A surface that mixes charged side chains with aromatic ones poses a double problem: a binder must make up for the water it strips from the charges while fitting closely against the rings. Such was the largely helical site on a bacterial GMP/IMP nucleotidase, approached here with a nanobody. Every structure and outcome was computed by comparing predicted interfaces, and none was measured.

Target sequence: MQINWNEIDTVLLDMDGTLLDRHFDDHFWLEHLPKRFAAKNGIALDAAKEKLYAMFRSQENTLNWTDLDYWSEQVGLDIPMLKLEIEHLIAVHPDVIEFLGFLRSSGKTVHLVTNAHGKTLSLKMKKTRLGPYFDEIISAHDLGLPKEEGAFWGELQKKIPYDPARTMLGEDSETNLRTADEYGIKHLIYISAPNSQLPPKPSERFISVRTFGELF

Starting nanobody: EVQLVESGGGTVQPGGSLRLSCEVSGTISNVYLMGWDRQAPGKQRELVATIGLLGATVYADSVKGRFAISRDKDKNTVYLEMNNLKPEDTAVYYCDVYELEDGTYEGHKSWGQGTQVTVSS

Co-folded model of the target and the binder:
Amino acid sequence: MQINWNEIDTVLLDMDGTLLDRHFDDHFWLEHLPKRFAAKNGIALDAAKEKLYAMFRSQENTLNWTDLDYWSEQVGLDIPMLKLEIEHLIAVHPDVIEFLGFLRSSGKTVHLVTNAHGKTLSLKMKKTRLGPYFDEIISAHDLGLPKEEGAFWGELQKKIPYDPARTMLGEDSETNLRTADEYGIKHLIYISAPNSQLPPKPSERFISVRTFGELF
Amino acid sequence: EVQLVESGGGTVQPGGSLRLSCEVSGTISNVYLMGWDRQAPGKQRELVATIGLLGATVYADSVKGRFAISRDKDKNTVYLEMNNLKPEDTAVYYCDVYELEDGTYEGHKSWGQGTQVTVSS
Repeated sequence: MQINWNEIDTVLLDMDGTLLDRHFDDHFWLEHLPKRFAAKNGIALDAAKEKLYAMFRSQENTLNWTDLDYWSEQVGLDIPMLKLEIEHLIAVHPDVIEFLGFLRSSGKTVHLVTNAHGKTLSLKMKKTRLGPYFDEIISAHDLGLPKEEGAFWGELQKKIPYDPARTMLGEDSETNLRTADEYGIKHLIYISAPNSQLPPKPSERFISVRTFGELF
Repeated sequence: EVQLVESGGGTVQPGGSLRLSCEVSGTISNVYLMGWDRQAPGKQRELVATIGLLGATVYADSVKGRFAISRDKDKNTVYLEMNNLKPEDTAVYYCDVYELEDGTYEGHKSWGQGTQVTVSS
């Protein structure tokens, strides 16, 4: 697959599933938190999972989805502290560091743009030390709306200048790529292998790569 | 592959009641949550209520205390009892199911064609 890098001045990159292995996040929300919730409430693990998954479903596509203060309140547990218990699962995807180095040496403006809550973002940047590769790091929580809402990209543009026609977006969410596409971001790349424990799933709509190594 | 058949919609005056039902059939070995979404004209589809196989329930704030979700364990049927209906409850109501996927959560997988609920004076 070929990218004409001469057409790109700005690169916007999602964090979880795109640069970082989503296994940490999936394991935390689907396994680790339910174990602690079951113990706290004196219920069977299966019952805890069912309750939590129903609660998660109710918050899809909202800022609450990634809000660690919201979830700490809802489940009665210190979510940031529980994430620390499994921080060893936080990992950078293959080829990401090399790709970020390529972007910097090519003179591109590179921003991290994530729905992640600031507490998650702080943990992951400390653990991975990726911060220096980015010109700006933007959380959706700072803008007040998630990437799933089409207005997100315009609010982003008010905060950090970018030309949609000369911008690449890397994402592991087809919904976020669709809202970006509708806004006019020209170069859309889907990450087909967001979780190292699961098989790749390419997009039928967007150009897909398993790793960023396929682009340079 | 699951198939969903909703019934029980209709027109009712404010303060009235309706009971929706949804029969779920087909290959349902992976079904984990069943529920109801609704979509009013010009609005986004929203969760109304969901129920798990073990009985966990979640309700949208706008319907708490007025709606009750339940299921018949023997028939794979889910019910929504709607009481004290208001004009803002007017919408197409969709039965939905969520199926488990390999170690990840991905919203709901299937839903029916919907049943109209109209609350008008």

Residues were numbered sequentially along each chain, not by an antibody convention. Each mutant was made from the template, the best design up to that point.

## L54R+T104D

L54R+T104D was probably a much worse binder, according to the prediction. The binder's Leu54, in CDR2, had lain against target Asp46 and Glu50, hydrogen-bonding to the latter through its backbone, while Thr104 in CDR3 only grazed the target. Arginine might have seemed suited to these acids, but the mutant could not be placed reliably, and the starting design remained the template.

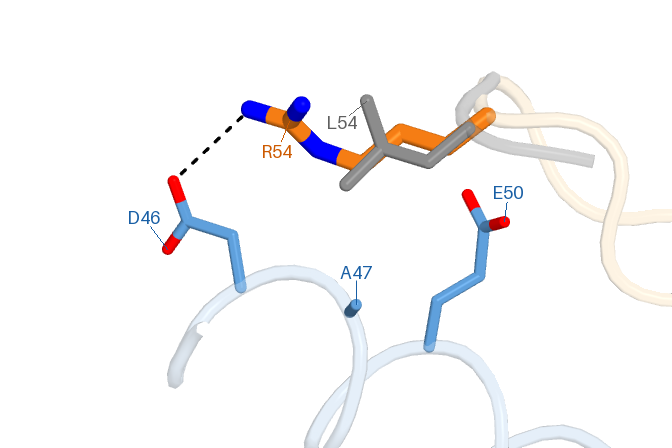
L54R beside target Asp46, Ala47 and Glu50, with the old side chain gray, the new one orange and target residues blue. In every panel, a dashed line is a polar contact in that particular model; the discussion ignores those that don't recur across predictions.

## A56V

For the A56V mutant, predicted binding strength shrank sharply. Ala56 in CDR2 had nestled against target Glu50 and Lys51, its backbone bonded to Glu50. With valine no dependable complex emerged, a loss the old contacts did not explain, and alanine stayed.

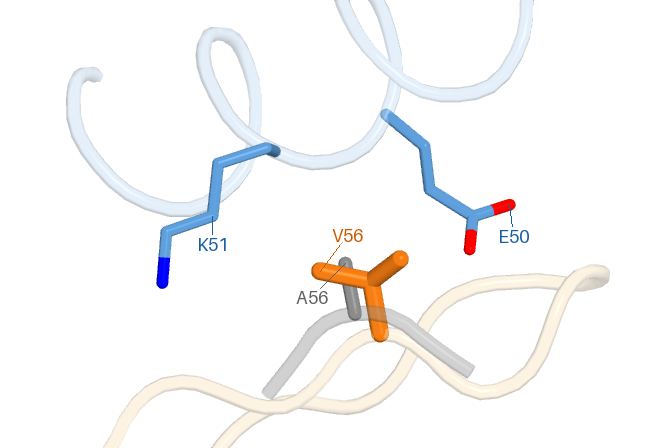
A56V with target Glu50 and Lys51.

## G55D

G55D looked like a step backward in the model and was dropped. This CDR2 position kept its backbone hydrogen bond to target Glu50, but elsewhere binder Glu101 lost its salt bridge to target Lys201. A new carboxylate near Glu50 may have been unfavorable, though the contacts showed no direct repulsion.

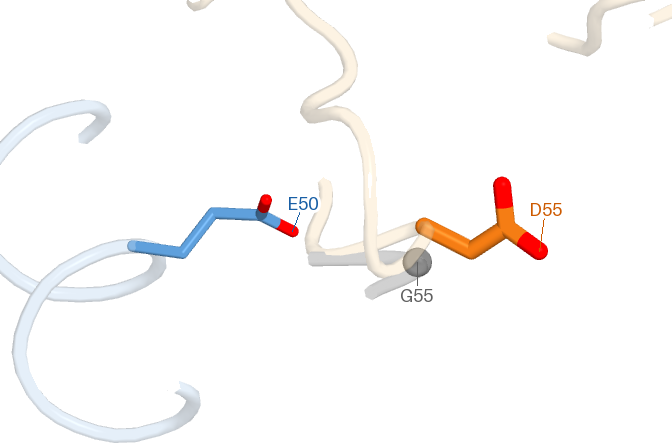
G55D next to target Glu50.

## Y32N+L33W+G52R+L54K

With Y32N+L33W+G52R+L54K, predicted binding went down steeply. In CDR1, Tyr32 had touched target Glu50 and Tyr53, and Leu33 target Ala54 and Arg57. The CDR2 residues Gly52 and Leu54 had both bordered Glu50. The mutant had no credible placement, so the damage could not be apportioned.

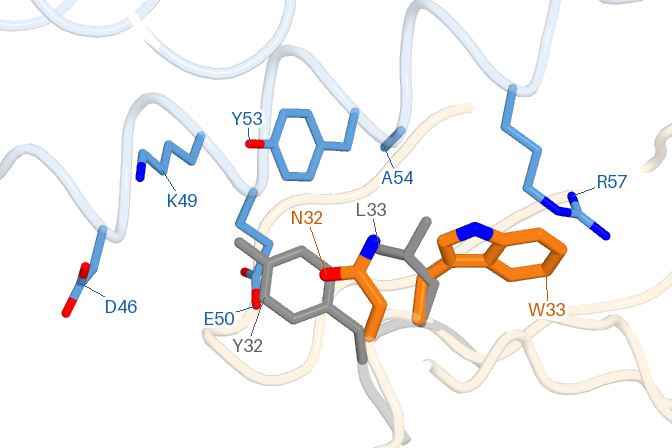
L33W and Y32N laid onto the template's pose, near target Glu50, Tyr53, Ala54 and Arg57.

## L53Y+L54P+G55N+G103N

L53Y+L54P+G55N+G103N greatly destabilized the modelled complex, leaving its geometry uncertain. Binder residues 53 to 55 had each offered a backbone hydrogen bond to target Glu50, whereas Gly103 in CDR3 was peripheral. Proline lacks an amide hydrogen and could have interrupted those bonds, but it was not tested alone.

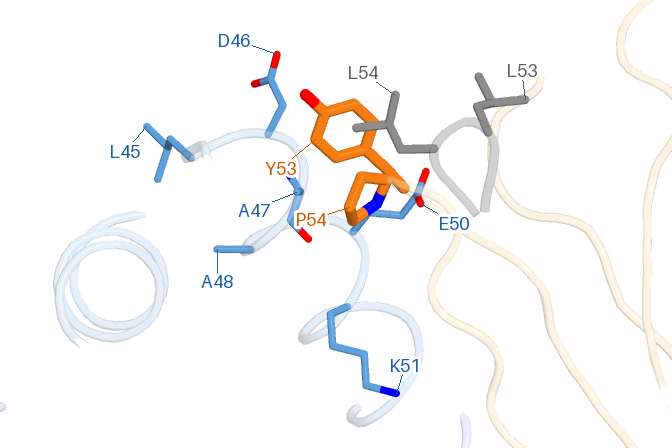
L54P and L53Y laid onto the template's pose, near target Asp46, Ala47 and Glu50.

## I28T+Y32F+L33A+Y105F

The prediction marked I28T+Y32F+L33A+Y105F as probably a far weaker binder, with no settled orientation. Ile28 in CDR1 had made no lasting contact, but Tyr32 had hydrogen-bonded to the backbone of target Glu50, and Tyr105 in CDR3 had rested on target Arg57 and Trp65. Removing the hydroxyls or shortening binder Leu33 might have been responsible.

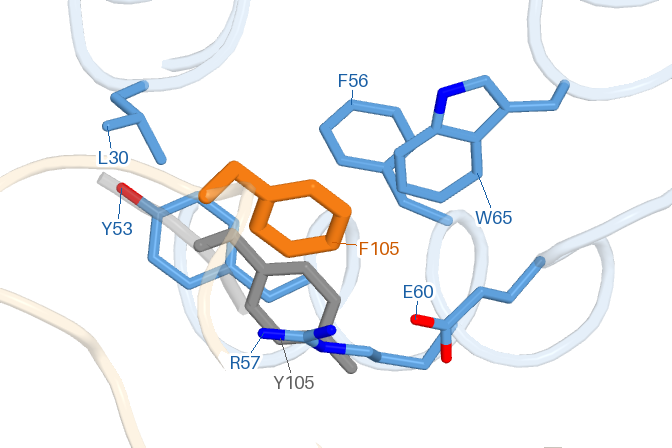
Y105F among target Phe56, Arg57, Glu60 and Trp65.

## T104G+Y105E

For T104G+Y105E, computed binding strength declined. Binder position 104 stayed marginal, while Glu105 left target Arg57 and Trp65 to hydrogen-bond with His23 and Asn195, close to the like charge of Asp26. Binder Tyr32 and Thr57 also lost hydrogen bonds. These costs apparently outweighed the gains, which included a salt bridge from binder Lys109 to target Glu60.

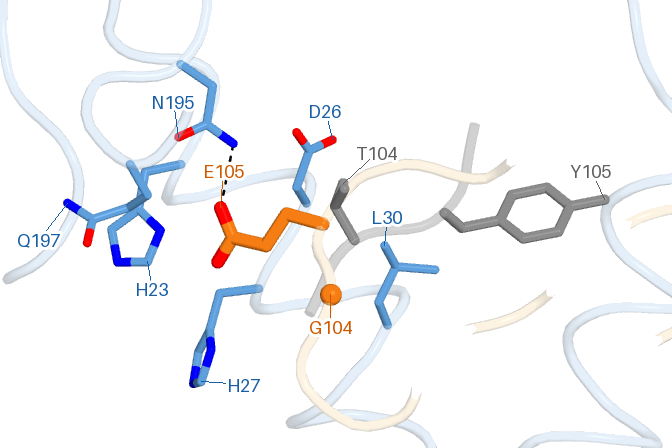
Y105E and T104G near target His23, Asp26 and Asn195, with the old binder laid onto the new pose.

## V58L+H108G

V58L+H108G looked like a long step backward, yielding no trustworthy predicted complex. Val58 in CDR2 had fitted against target Ala54 and Met55, while His108 in CDR3 had no steady partner. Leucine may have been too long for that spot, or glycine may have loosened CDR3.

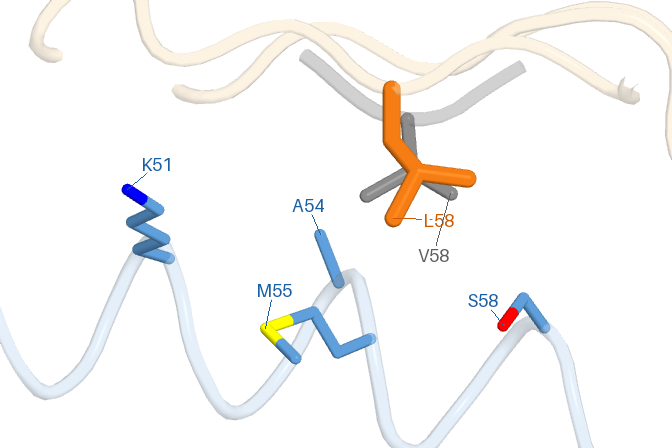
V58L facing target Lys51, Ala54, Met55 and Ser58.

## G52K+L53I

Expected binding fell heavily with G52K+L53I, and the docking became uncertain. In CDR2, Gly52 had skimmed target Glu50 and the Leu53 backbone had bonded to it. Lysine offered a complementary charge, but perhaps there was no room for it.

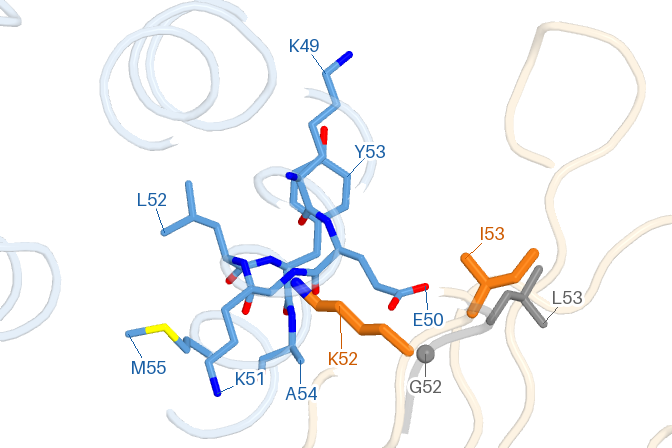
G52K and L53I laid onto the template's pose, near target Glu50, Lys51 and Ala54.

## L33G+L53I+L54T+V58L

The outcome of L33G+L53I+L54T+V58L was a severely destabilized predicted complex with no defined arrangement. Binder Leu33 and Val58 had both met target Ala54, and Leu53 and Leu54 had engaged target Glu50. Lost nonpolar surface at binder positions 33 and 54 was one possible cause.

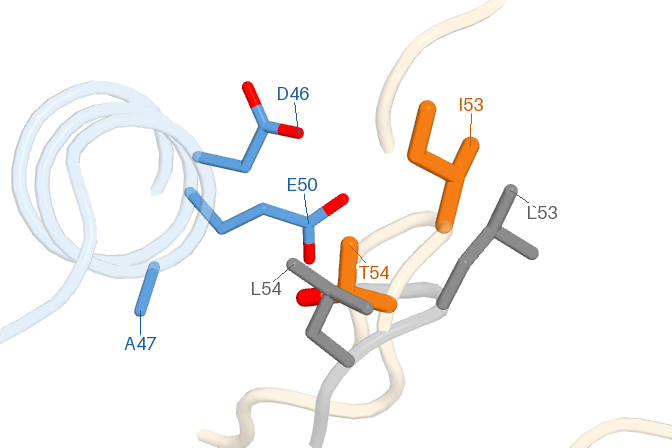
L54T and L53I with target Asp46, Ala47 and Glu50.

## Y32P+T50F+A56D+G107R

Y32P+T50F+A56D+G107R was, by computation, probably a much poorer binder. It removed the CDR1 ring that met target Tyr53, enlarged a CDR2 residue lying on target Ala54, and put an acid where Ala56 had touched target Glu50. Gly107 in CDR3 had lacked a regular contact. No reliable structure was available to separate these effects.

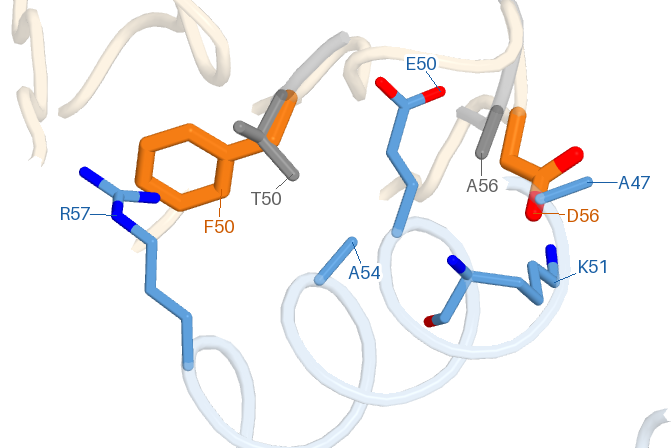
A56D and T50F laid onto the template's pose, near target Glu50, Lys51, Ala54 and Arg57.

## A56W+G103L+Y105N+H108Q

For A56W+G103L+Y105N+H108Q, modelled affinity shrank. Binder Trp56 kept alanine's contacts with target Glu50 and Lys51, so bulk alone seemed not to explain the earlier valine result. In CDR3, Leu103 gained packing against target Leu30 and Tyr53, and Gln108 brushed Lys201, but Asn105 gave up Arg57 and Trp65. That loss, with hydrogen bonds lost from binder Tyr32 and Thr57, may have tipped the balance.

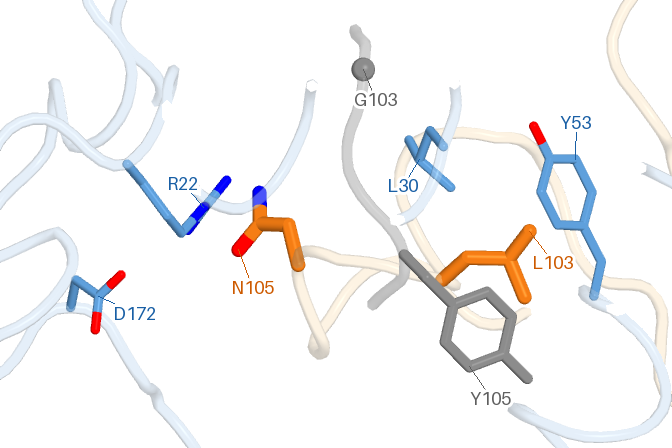
Y105N and G103L near target Arg22, Leu30 and Tyr53, with the old binder laid onto the new pose.

## G52H

G52H looked like a major setback, with no convincing binding mode predicted. Binder Gly52 had made only glancing contact with target Glu50. Histidine alone fared like the combinations containing arginine or lysine here, suggesting that CDR2 needed glycine's small size or backbone freedom. The starting design was still the template.

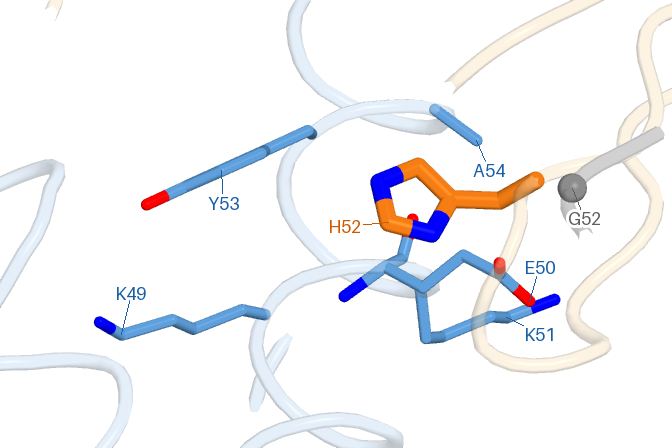
G52H laid onto the template's pose, near target Glu50, Tyr53 and Ala54.

## Y98R+Y105K

With Y98R+Y105K, predicted binding went up, and this mutant became the template. In CDR3, Tyr98 had lacked a steady partner, whereas Arg98 formed a salt bridge with target Glu60 and lay against target Arg57 despite their like charges. Lys105 left Arg57 to run along target Trp29, Phe56 and Trp65, hydrogen-bonding to the Trp65 backbone. Lysine plausibly suited this patch because its methylene chain can cover rings while its amine reaches a carbonyl.

Elsewhere, binder Lys109 also paired with Glu60, and binder Leu47 and Thr50 closed on Arg57, while Tyr32 released target Glu50. Neither substitution could be credited alone.

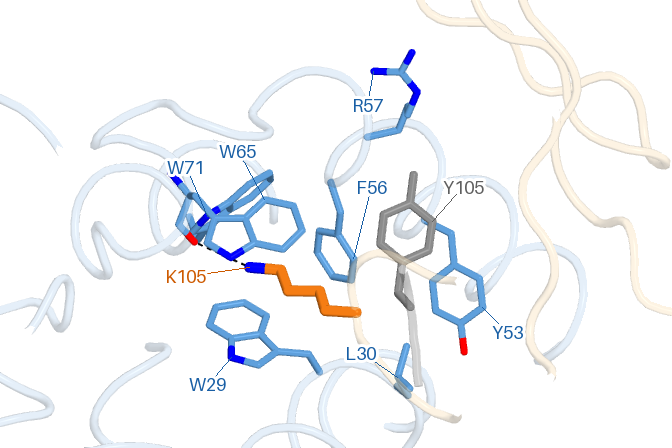
Y105K among target Trp29, Phe56, Arg57 and Trp65.

## L100F

L100F stabilized the modelled complex and was carried forward. Both side chains at this CDR3 position leaned on target Tyr53, and the broader aromatic face probably matched that ring better. Binder Val31 replaced Tyr32 against Tyr53, and the gain came despite the loss of the bridge from binder Lys109 to target Glu60.

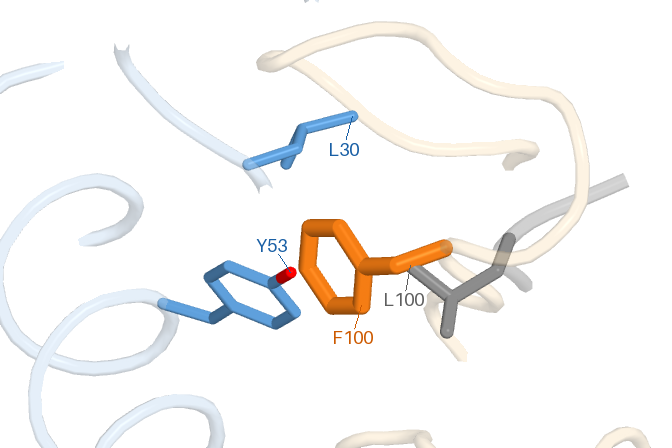
L100F with target Leu30 and Tyr53.

## D102F+K105Y

D102F+K105Y was predicted to be a much worse binder and was discarded. In CDR3, Phe102 covered target Leu198, which aspartate had scarcely reached. Tyr105 kept the target's aromatic cluster, added Leu30 and hydrogen-bonded to Trp65. These contacts did not account for the decline, although losing lysine's charge and its bond to the target backbone may have mattered.

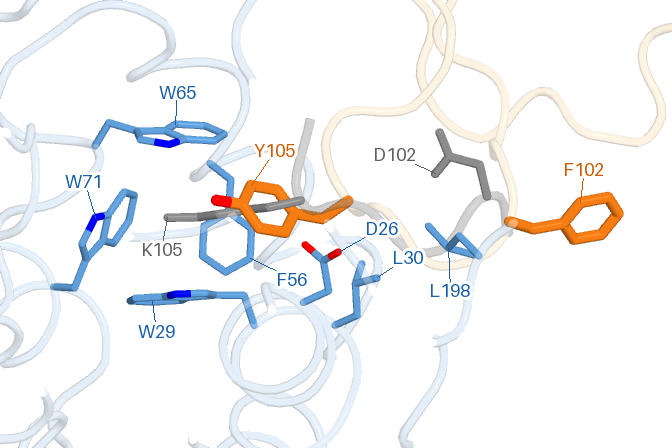
K105Y and D102F with target Trp29, Phe56, Trp65 and Leu198.

## Y32K+A56T+T104D+E106A

For Y32K+A56T+T104D+E106A, predicted binding strength grew, and all four substitutions were kept. Binder Thr56 retained the backbone bond to target Glu50, added another hydrogen bond to it and regained contact with Lys51. Threonine resembles valine in shape, so its hydroxyl may have distinguished them, although no mutant isolated it.

Binder Lys32 and Asp104 touched the target only lightly, and Ala106 stayed on target Trp65 while giving up glutamate's salt bridge to Arg22. Binder Phe100 reached target Leu30, and Lys109 rejoined target Glu60. The tolerance of T104D here hinted that L54R had caused the first mutant's decline.

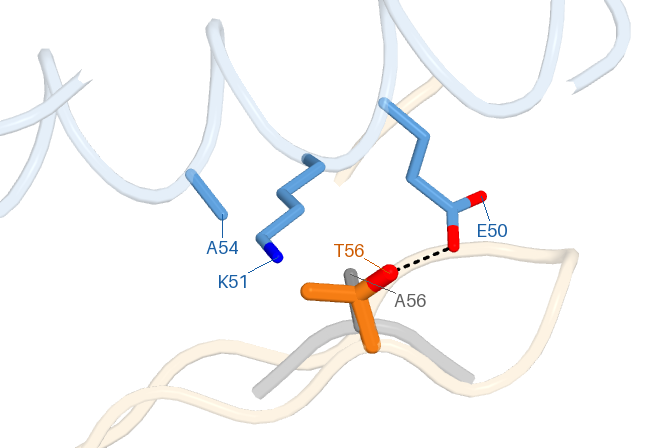
A56T with target Glu50, Lys51 and Ala54.

## The resulting interface

The best design overall carried Y32K+A56T+Y98R+L100F+T104D+Y105K+E106A. It was predicted to bind far better than the starting nanobody, with a confidently modelled interface.

Final nanobody: EVQLVESGGGTVQPGGSLRLSCEVSGTISNVKLMGWDRQAPGKQRELVATIGLLGTTVYADSVKGRFAISRDKDKNTVYLEMNNLKPEDTAVYYCDVREFEDGDKAGHKSWGQGTQVTVSS

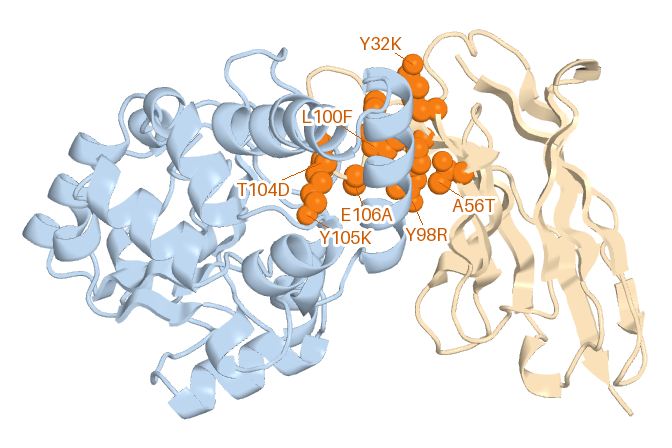
The final complex, with the target pale blue, the binder pale orange and side chains differing from the start as orange spheres.

The predictions favored a binder that held target Glu50 with the backbone of CDR2 residues 53 to 56, keeping glycine at 52 and 55 and apparently welcoming a hydroxyl at 56. Target Arg57 was matched by the binder's acidic Asp37 and Asp96, and target Glu60 by its basic Arg98 and Lys109. Binder Leu33, Leu47, Leu54 and Val58 supplied nonpolar packing. In CDR3, the preferred residues were an aromatic one at 100, against target Tyr53 and Leu30, and lysine at 105, along target Trp29, Phe56 and Trp65.

The predictions argued against a large side chain at binder position 52, aspartate at 55 and valine at 56. Less certainly, since these came only in combinations, they also disfavored replacing Leu33, Leu53, Leu54 or Val58, and placing an acidic or short polar residue at 105.